Changes to a minibinder against a NERD domain-containing protein

The target is a NERD domain-containing protein from Pirellulaceae.

Target sequence: MNAAASFSQDEIRLAHELKAAGLPWHPRPGHYVWDGEPLIQHDSPFHDRVFFILDLKHFLRRSETIERLVESMVWLPTWEQCRVELADRSVPSNEVVAHLQATDAFANQNERLELYVLLLRTLA

Starting binder sequence: SLSPSERRQLISQLRPYIAALEAAIKAYEASGGGDSESAKESYKYWKYVRDQAKEYIKELEAQ

Here is the predicted structure of the unmutated complex.
């Protein structure tokens, strides 16, 4: 299984919470999305309704507008994308490391989930 | 145009994406194909995007 494209139910739920909390999302190549509408008429090559944006125009053909795409889908940030978002919100790297250590994220392979937790705290 | 960092990240995502697509294609073909229009549409899409992803990775690596 491709771990980078395997999102847990907890991660999908937290990503919904990130969206509801107002995390800005500007869709672009390299973003994973969860499509619960659904807008995409075919199955995920990964699991559930998780898709990867390679060609944004393909997705826009289904949503017709960027606004509908953002409204309809849930961004599933990667580890790297979370780190960029956290840095933009002035969360220092040592605080990220401390959180991941305190929650045993490395041992449990929950790093991305715990980055979602941190990011959600910046939006509250 | 992508930054060097964005290009490296996208390359690292495309390799496992291609692997996932190849696995899905192979499973569909091994099953003898599905009956539903949804299964047939998925298969067509997976092949299409796999070929696109392979071409795109060549472009990114050439930069």
């Amino acid at each position: 299984m491709n771990a980078a494209a395997s999102f847990s139910q907890d991660e999908i739920r937290l990503a919904h919470e990130l969206k509801a909390a107002g995390l800005p999302w500007h869709p672009r190549p390299g973003h994973y999305v969860w499509d619960g509408e659904p807008l995409i008429q075919h199955d995920s090559p990964f699991h559930d309704r998780v898709f990867f944006i390679l060609d944004l125009k393909h997705f826009l053909r289904r949503s017709e507008t960027i606004e509908r795409l953002v409204e309809s889908m849930v961004w599933l940030p990667t580890w790297e994308q979370c780190r960029v978002e956290l840095a933009d919100r002035s969360v220092p790297s040592n605080e990220v490391v401390a959180h991941l250590q305190a929650t045993d994220a490395f041992a449990n392979q929950n790093e991305r989930l715990e980055l979602y937790v941190l990011l959600l705290r910046t939006l509250a | 145009s992508l930054s060097p960092s964005e290009r490296r990240q996208l390359i690292s995502q495309l390799r496992p994406y291609i692997a996932a697509l190849e696995a899905a294609i192979k499973a569909y073909e091994a099953s003898g194909g599905g009956d539903s229009e949804s299964a047939k549409e998925s298969y067509k899409y997976w092949k299409y995007v796999r070929d696109q992803a392979k071409e795109y990775i060549k472009e990114l690596e050439a930069q």

Every structure here, and every gain, loss or tie in binding, is computed rather than measured.

After the change Y17K, how well does the binder bind? Prediction: Probably far less well than the starting design, which remains the parent, the design on which candidates are built. Y17, in the binder's first helix, rests against target F46 and F52. With lysine there, no reliable bound arrangement emerges. A flexible, charged side chain is presumably a poor substitute for a ring beside these phenylalanines.

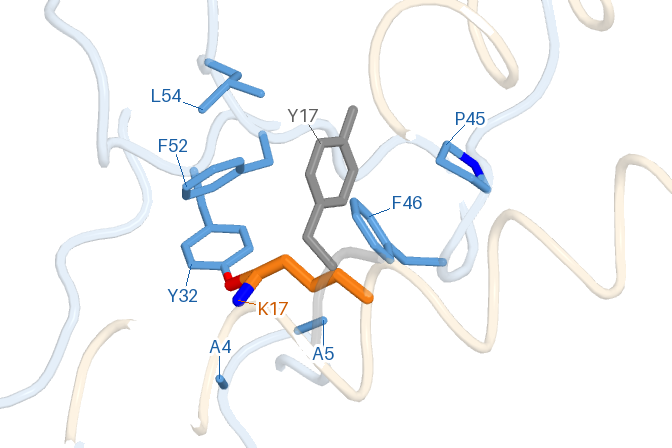
Y17K, with the old side chain in gray, the new one in orange, and target residues including F46 and F52 in blue. In every panel, a dashed line is a polar contact in that particular model; the discussion ignores those that don't recur across predictions.

Is the Y45T candidate worse at binding than the parent? Prediction: Yes, far worse, and it is dropped. Y45, in the binder's second helix, lies against target H42 and H58, whereas the threonine candidate cannot be placed on the target with confidence. Threonine may be too short to reach the histidines, and its branched shape is less suited to a helix.

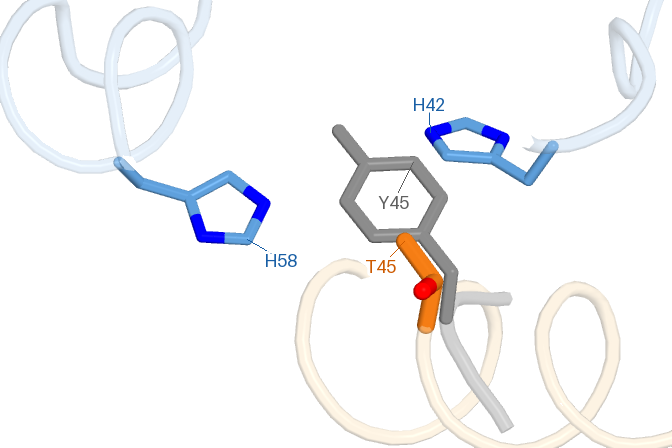
Y45T, shown with target H42 and H58.

What binding outcome is expected of Y17F relative to the parent? Prediction: Likely improved, and this candidate becomes the parent. The ring keeps target F46 and F52 and adds target Y32, suggesting that this aromatic patch prefers a ring without a polar hydroxyl.

Nearby, binder S12 gains a hydrogen bond to target E80. Binder Q13 leaves target F52 and the G30 backbone to bond with target T78 and E80, and binder E6 loses its salt bridge to target R28.

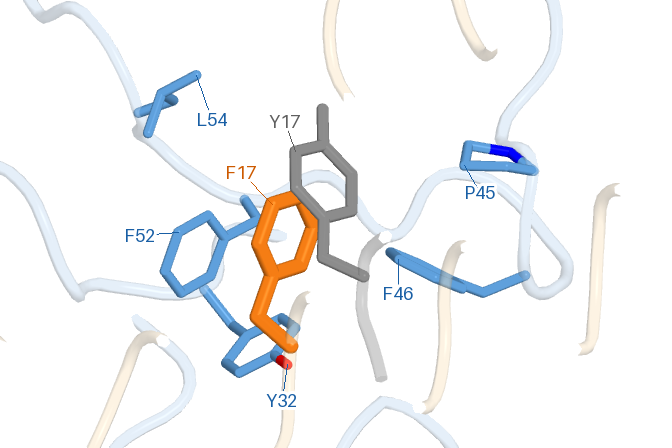
Y17F among target residues including Y32, F46 and F52.

Does V49F reduce how well the binder holds onto the target? Prediction: No, the hold is about the same, and the parent stays. In the second helix, valine only grazes target L54, while phenylalanine reaches target H58. Binder F17 picks up target L54, but binder L10 leaves target P29 and the first helix's hydrogen bonds rearrange. The gains and losses may cancel.

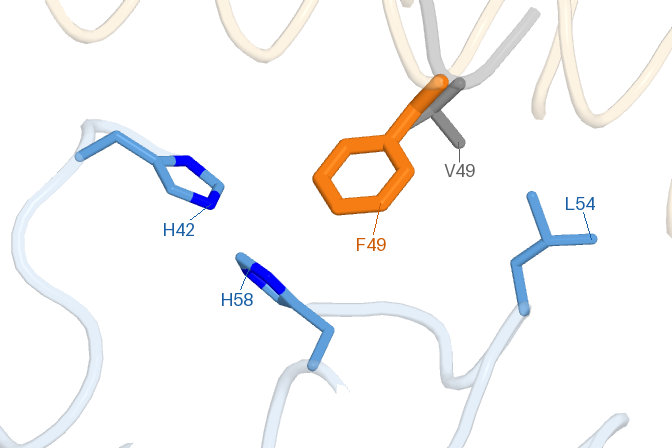
V49F, shown with target H42, L54 and H58.

How well does the binder bind after A20G? Prediction: Probably less well, so alanine stays. Its methyl group, on the first helix, sits against target F46, while glycine only brushes target F46 and N2. Binder L21 also loses target F46, although the backbone of binder P16 gains a hydrogen bond to target N2. Thinner nonpolar cover and a more flexible helix could both contribute.

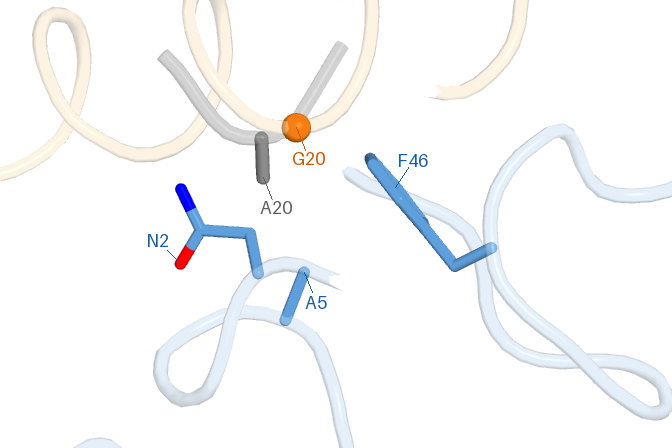
A20G with target N2, A5 and F46.

Does the L14M candidate bind worse than the parent? Prediction: No, they are comparable, and leucine is kept. This first-helix position trades contact with target F52 for contact with target L54. Binder S12 loses its bond to target E80, and binder L21 leaves target F46. Either side chain seems able to find a useful partner on this hydrophobic surface.

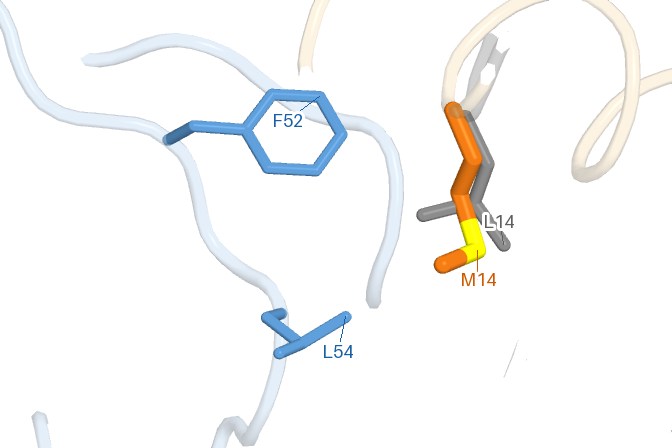
L14M beside target F52 and L54.

How is S38Y expected to bind relative to the parent? Prediction: Likely much impaired, and the change is discarded. Serine, in the second helix, hardly meets target D43. Tyrosine lies along target Q41, H42 and D43, hydrogen bonding to the H42 backbone and to target D43 and R49.

Meanwhile binder S12 and Q13 lose their bonds at target E80 and T78, and binder E6 and Q13 recover contacts from the starting design. The contacts do not readily explain so large a loss, though burying polar groups can cost more than new hydrogen bonds repay.

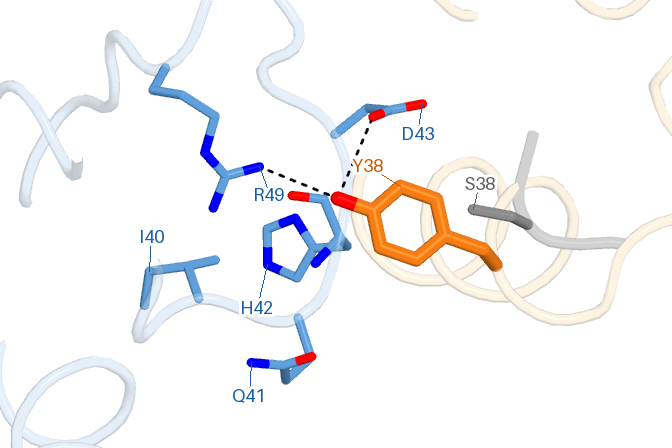
S38Y with target residues including Q41, H42, D43 and R49.

Does L21F loosen the binder's hold? Prediction: Yes, the hold is greatly reduced, and the parent stands. Leucine, in the first helix, fits against target P45 and F46, but the phenylalanine candidate has no dependable placement. Both residues are hydrophobic, so the likely problem is shape, with a rigid ring too large for the space.

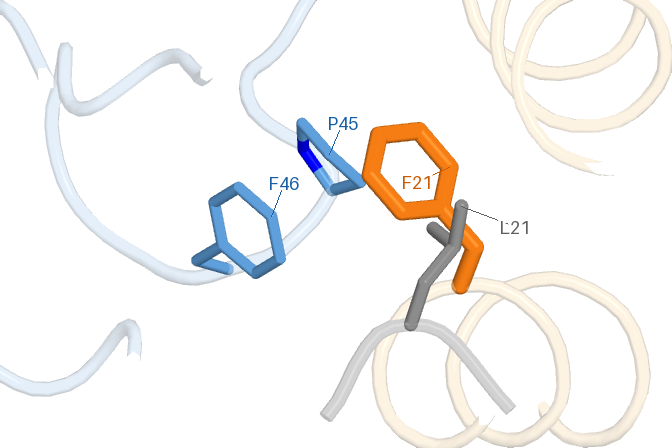
L21F beside target P45 and F46.

With A53M in place, how well does the binder bind? Prediction: Probably far less well, so methionine is not kept. The small alanine in the second helix already touches target L54, and with methionine the binder's position becomes uncertain. A longer side chain plausibly keeps the helix from settling against the target.

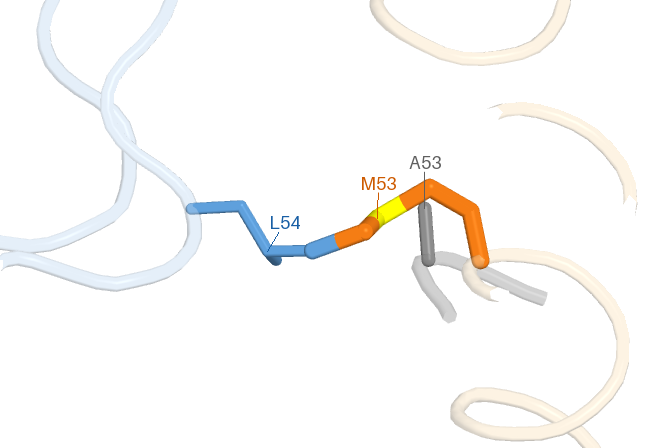
A53M, shown with target L54.

Is Y56Q worse for binding than the parent? Prediction: Yes, worse, and tyrosine stays. Late in the second helix, its ring leans on target L54, which glutamine scarcely reaches. The bonds from binder S12 and Q13 to the target's T78 and E80 region also disappear. A polar amide probably covers the leucine less well than a broad ring.

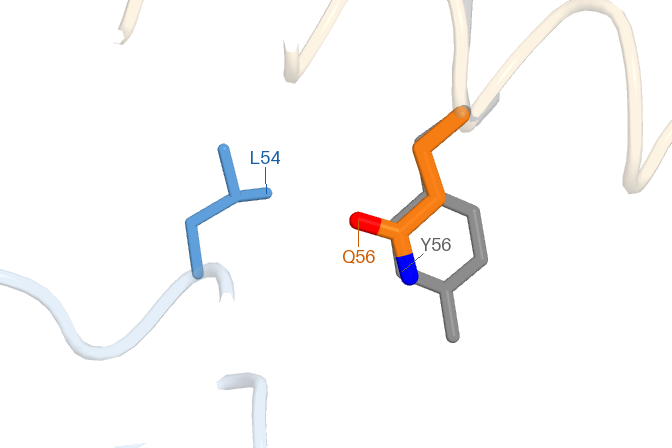
Y56Q beside target L54.

What is the expected effect of L10H on binding? Prediction: Likely comparable to the parent, which is retained. Leucine, in the first helix, contacts target P29, whereas histidine finds no lasting partner, so that contact appears dispensable. Binder S12 and Q13 lose the same hydrogen bonds as with Y56Q. This suggests that those bonds matter little and that Y56Q suffers mainly from losing its ring.

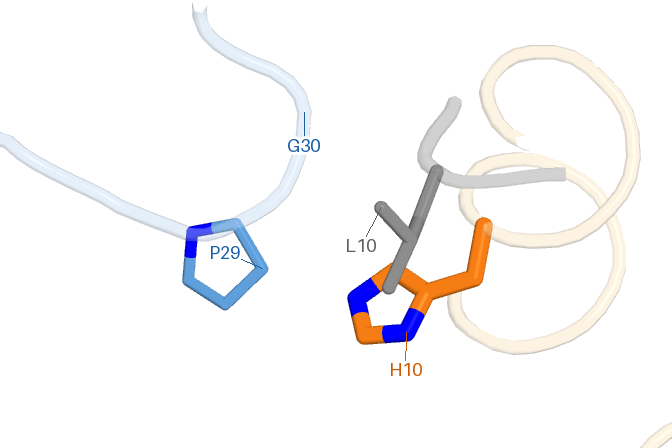
L10H with target P29 and G30.

Does A53G weaken the hold on the target? Prediction: No, the hold becomes firmer, and this candidate, carrying Y17F and A53G, is the new parent. Glycine only skims target L54, where alanine makes full contact, but binder V49 now settles against that leucine. Removing the methyl group may let the second helix sit more comfortably, which also fits the poor prediction for the larger methionine.

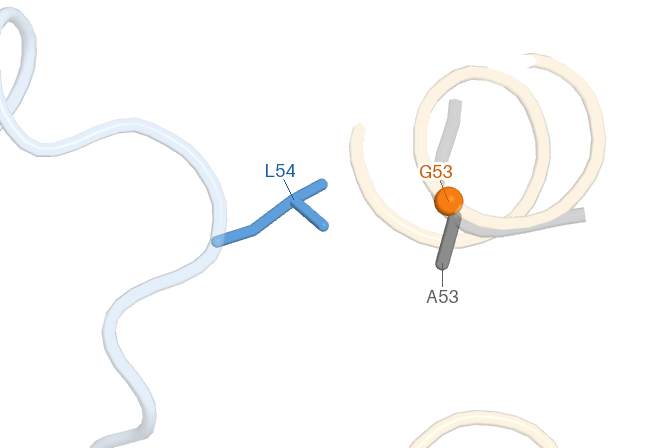
A53G, shown with target L54.

After Q13H, how well does the binder bind? Prediction: Probably far less well, so glutamine stays. In the first helix, glutamine touches and hydrogen bonds to target T78. Histidine bonds instead to target Y32 and E80 and lies against target Y32, F52 and T78.

Binder Q9, P16 and F17 gain contacts, but binder L10 and A24 lose target P29 and P45 respectively, and binder Y45 loses its bond to target H58. No single lost contact clearly accounts for the drop; the rigid ring may shift how the whole binder sits.

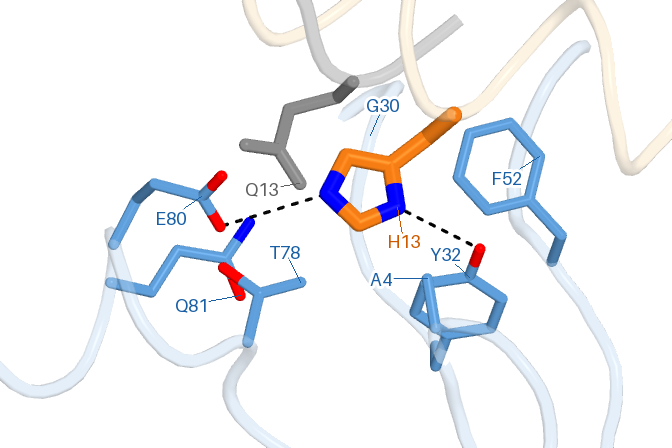
Q13H among target residues including Y32, F52, T78 and E80.

Is the V49Y candidate a poorer binder than the parent? Prediction: Yes, much poorer, and it is set aside. Tyrosine gives up valine's contact with target L54 to touch and hydrogen bond to target H58. Binder Y45 loses its own bond to that histidine and binder Q13 its bond to target T78, while binder Y56 gains contact with target L54. A large ring with a polar tip may crowd the fit that binder G53 allows.

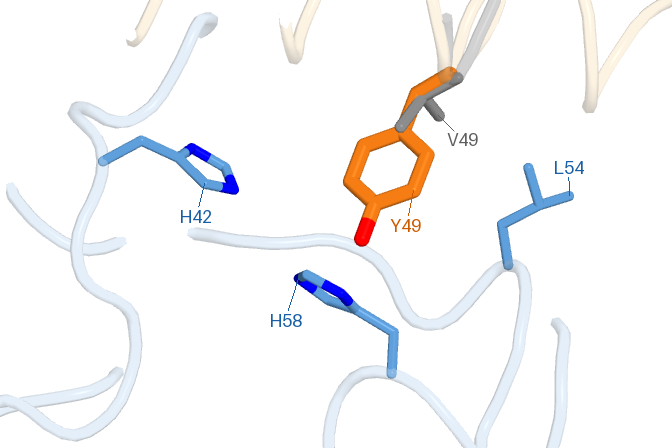
V49Y with target H42, L54 and H58.

What outcome is expected of V49F now that the parent carries A53G? Prediction: Binding is likely impaired, and valine stays. Phenylalanine keeps target L54 and adds target H58. Binder Q13, P16 and F17 gain contacts, while binder Y45 loses its bond to target H58. The same change is neutral alongside binder A53, so glycine may leave less room for bulk at position 49, with tyrosine's added hydroxyl harder still to accommodate.

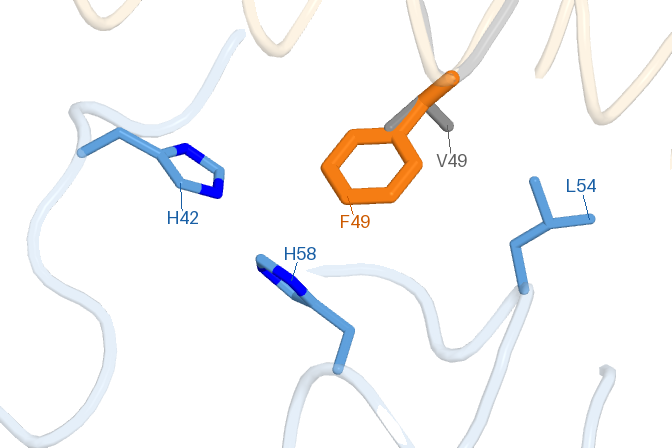
V49F beside target H42, L54 and H58.

Does Y45Q reduce the binder's hold? Prediction: No, the hold is essentially unaffected, and the parent is kept. Glutamine stays against target H42 but gives up tyrosine's packing and hydrogen bond with target H58, and binder V49 slips off target L54. Those lost contacts therefore seem inessential. Set beside Y45T, this suggests that reaching target H42, or suiting the helix, matters more than having a ring.

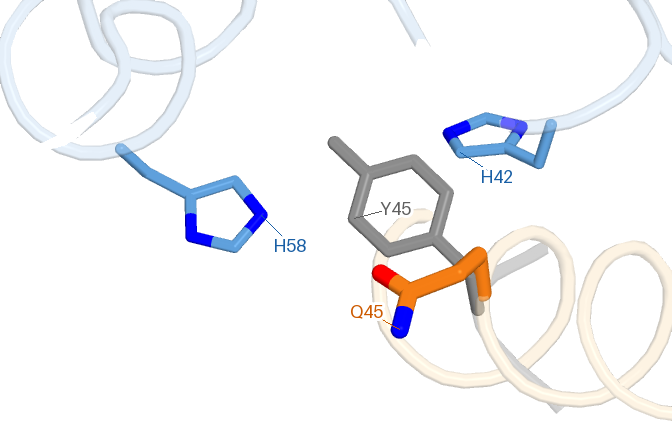
Y45Q, shown with target H42 and H58.

How well does the binder bind after Q9H? Prediction: Probably less well, and the change is not carried forward. Glutamine, early in the first helix, has no consistent target contact in this parent. Histidine rests against target E80 and hydrogen bonds to it, with no other contacts altered, so the contacts do not explain the decline.

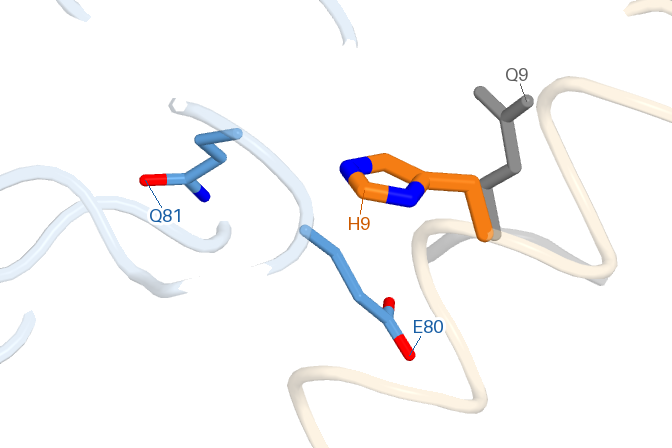
Q9H with target E80 and Q81.

The best design overall carries Y17F and A53G and has a confidently modelled interface. It is predicted to bind far better than the starting design.

Final binder sequence: SLSPSERRQLISQLRPFIAALEAAIKAYEASGGGDSESAKESYKYWKYVRDQGKEYIKELEAQ

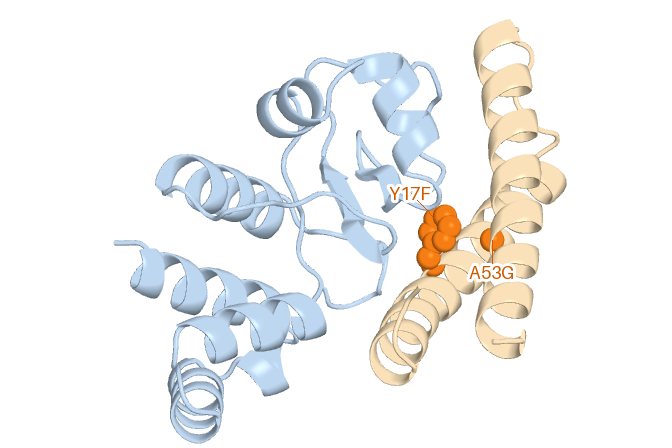
The whole final complex, with the target in pale blue, the binder in pale orange and the side chains that differ from the start as orange spheres.

The predictions favor a closely fitted hydrophobic face on the binder's first helix, covering target P45, F46 and F52. Binder position 17 does best with phenylalanine, less well with tyrosine and very poorly with lysine. Around it, alanine is preferred to glycine at 20 and leucine to phenylalanine at 21, while 14 accepts leucine or methionine and A24 adds contact with target P45. Beside target T78, binder position 13 favors glutamine over histidine.

On the second helix, the predictions favor small side chains facing target L54, with glycine at binder position 53 paired with valine at 49. Tyrosine is preferred to glutamine at 56, although that comparison precedes A53G and its contact is not a steady part of the final interface. Binder position 45 accepts tyrosine or glutamine, both of which reach target H42. Binder S42 and W46 hydrogen bond to the backbone of target D43, but neither is varied, so their importance is untested.

The predictions disfavor a positive charge at binder position 17, threonine at 45, and added bulk at 21, at 53 or, alongside G53, at 49. They also argue against choosing a side chain simply for the contacts it adds: tyrosine at 38 and histidine at 9 or 13 all make new hydrogen bonds to the target, yet all are expected to weaken binding.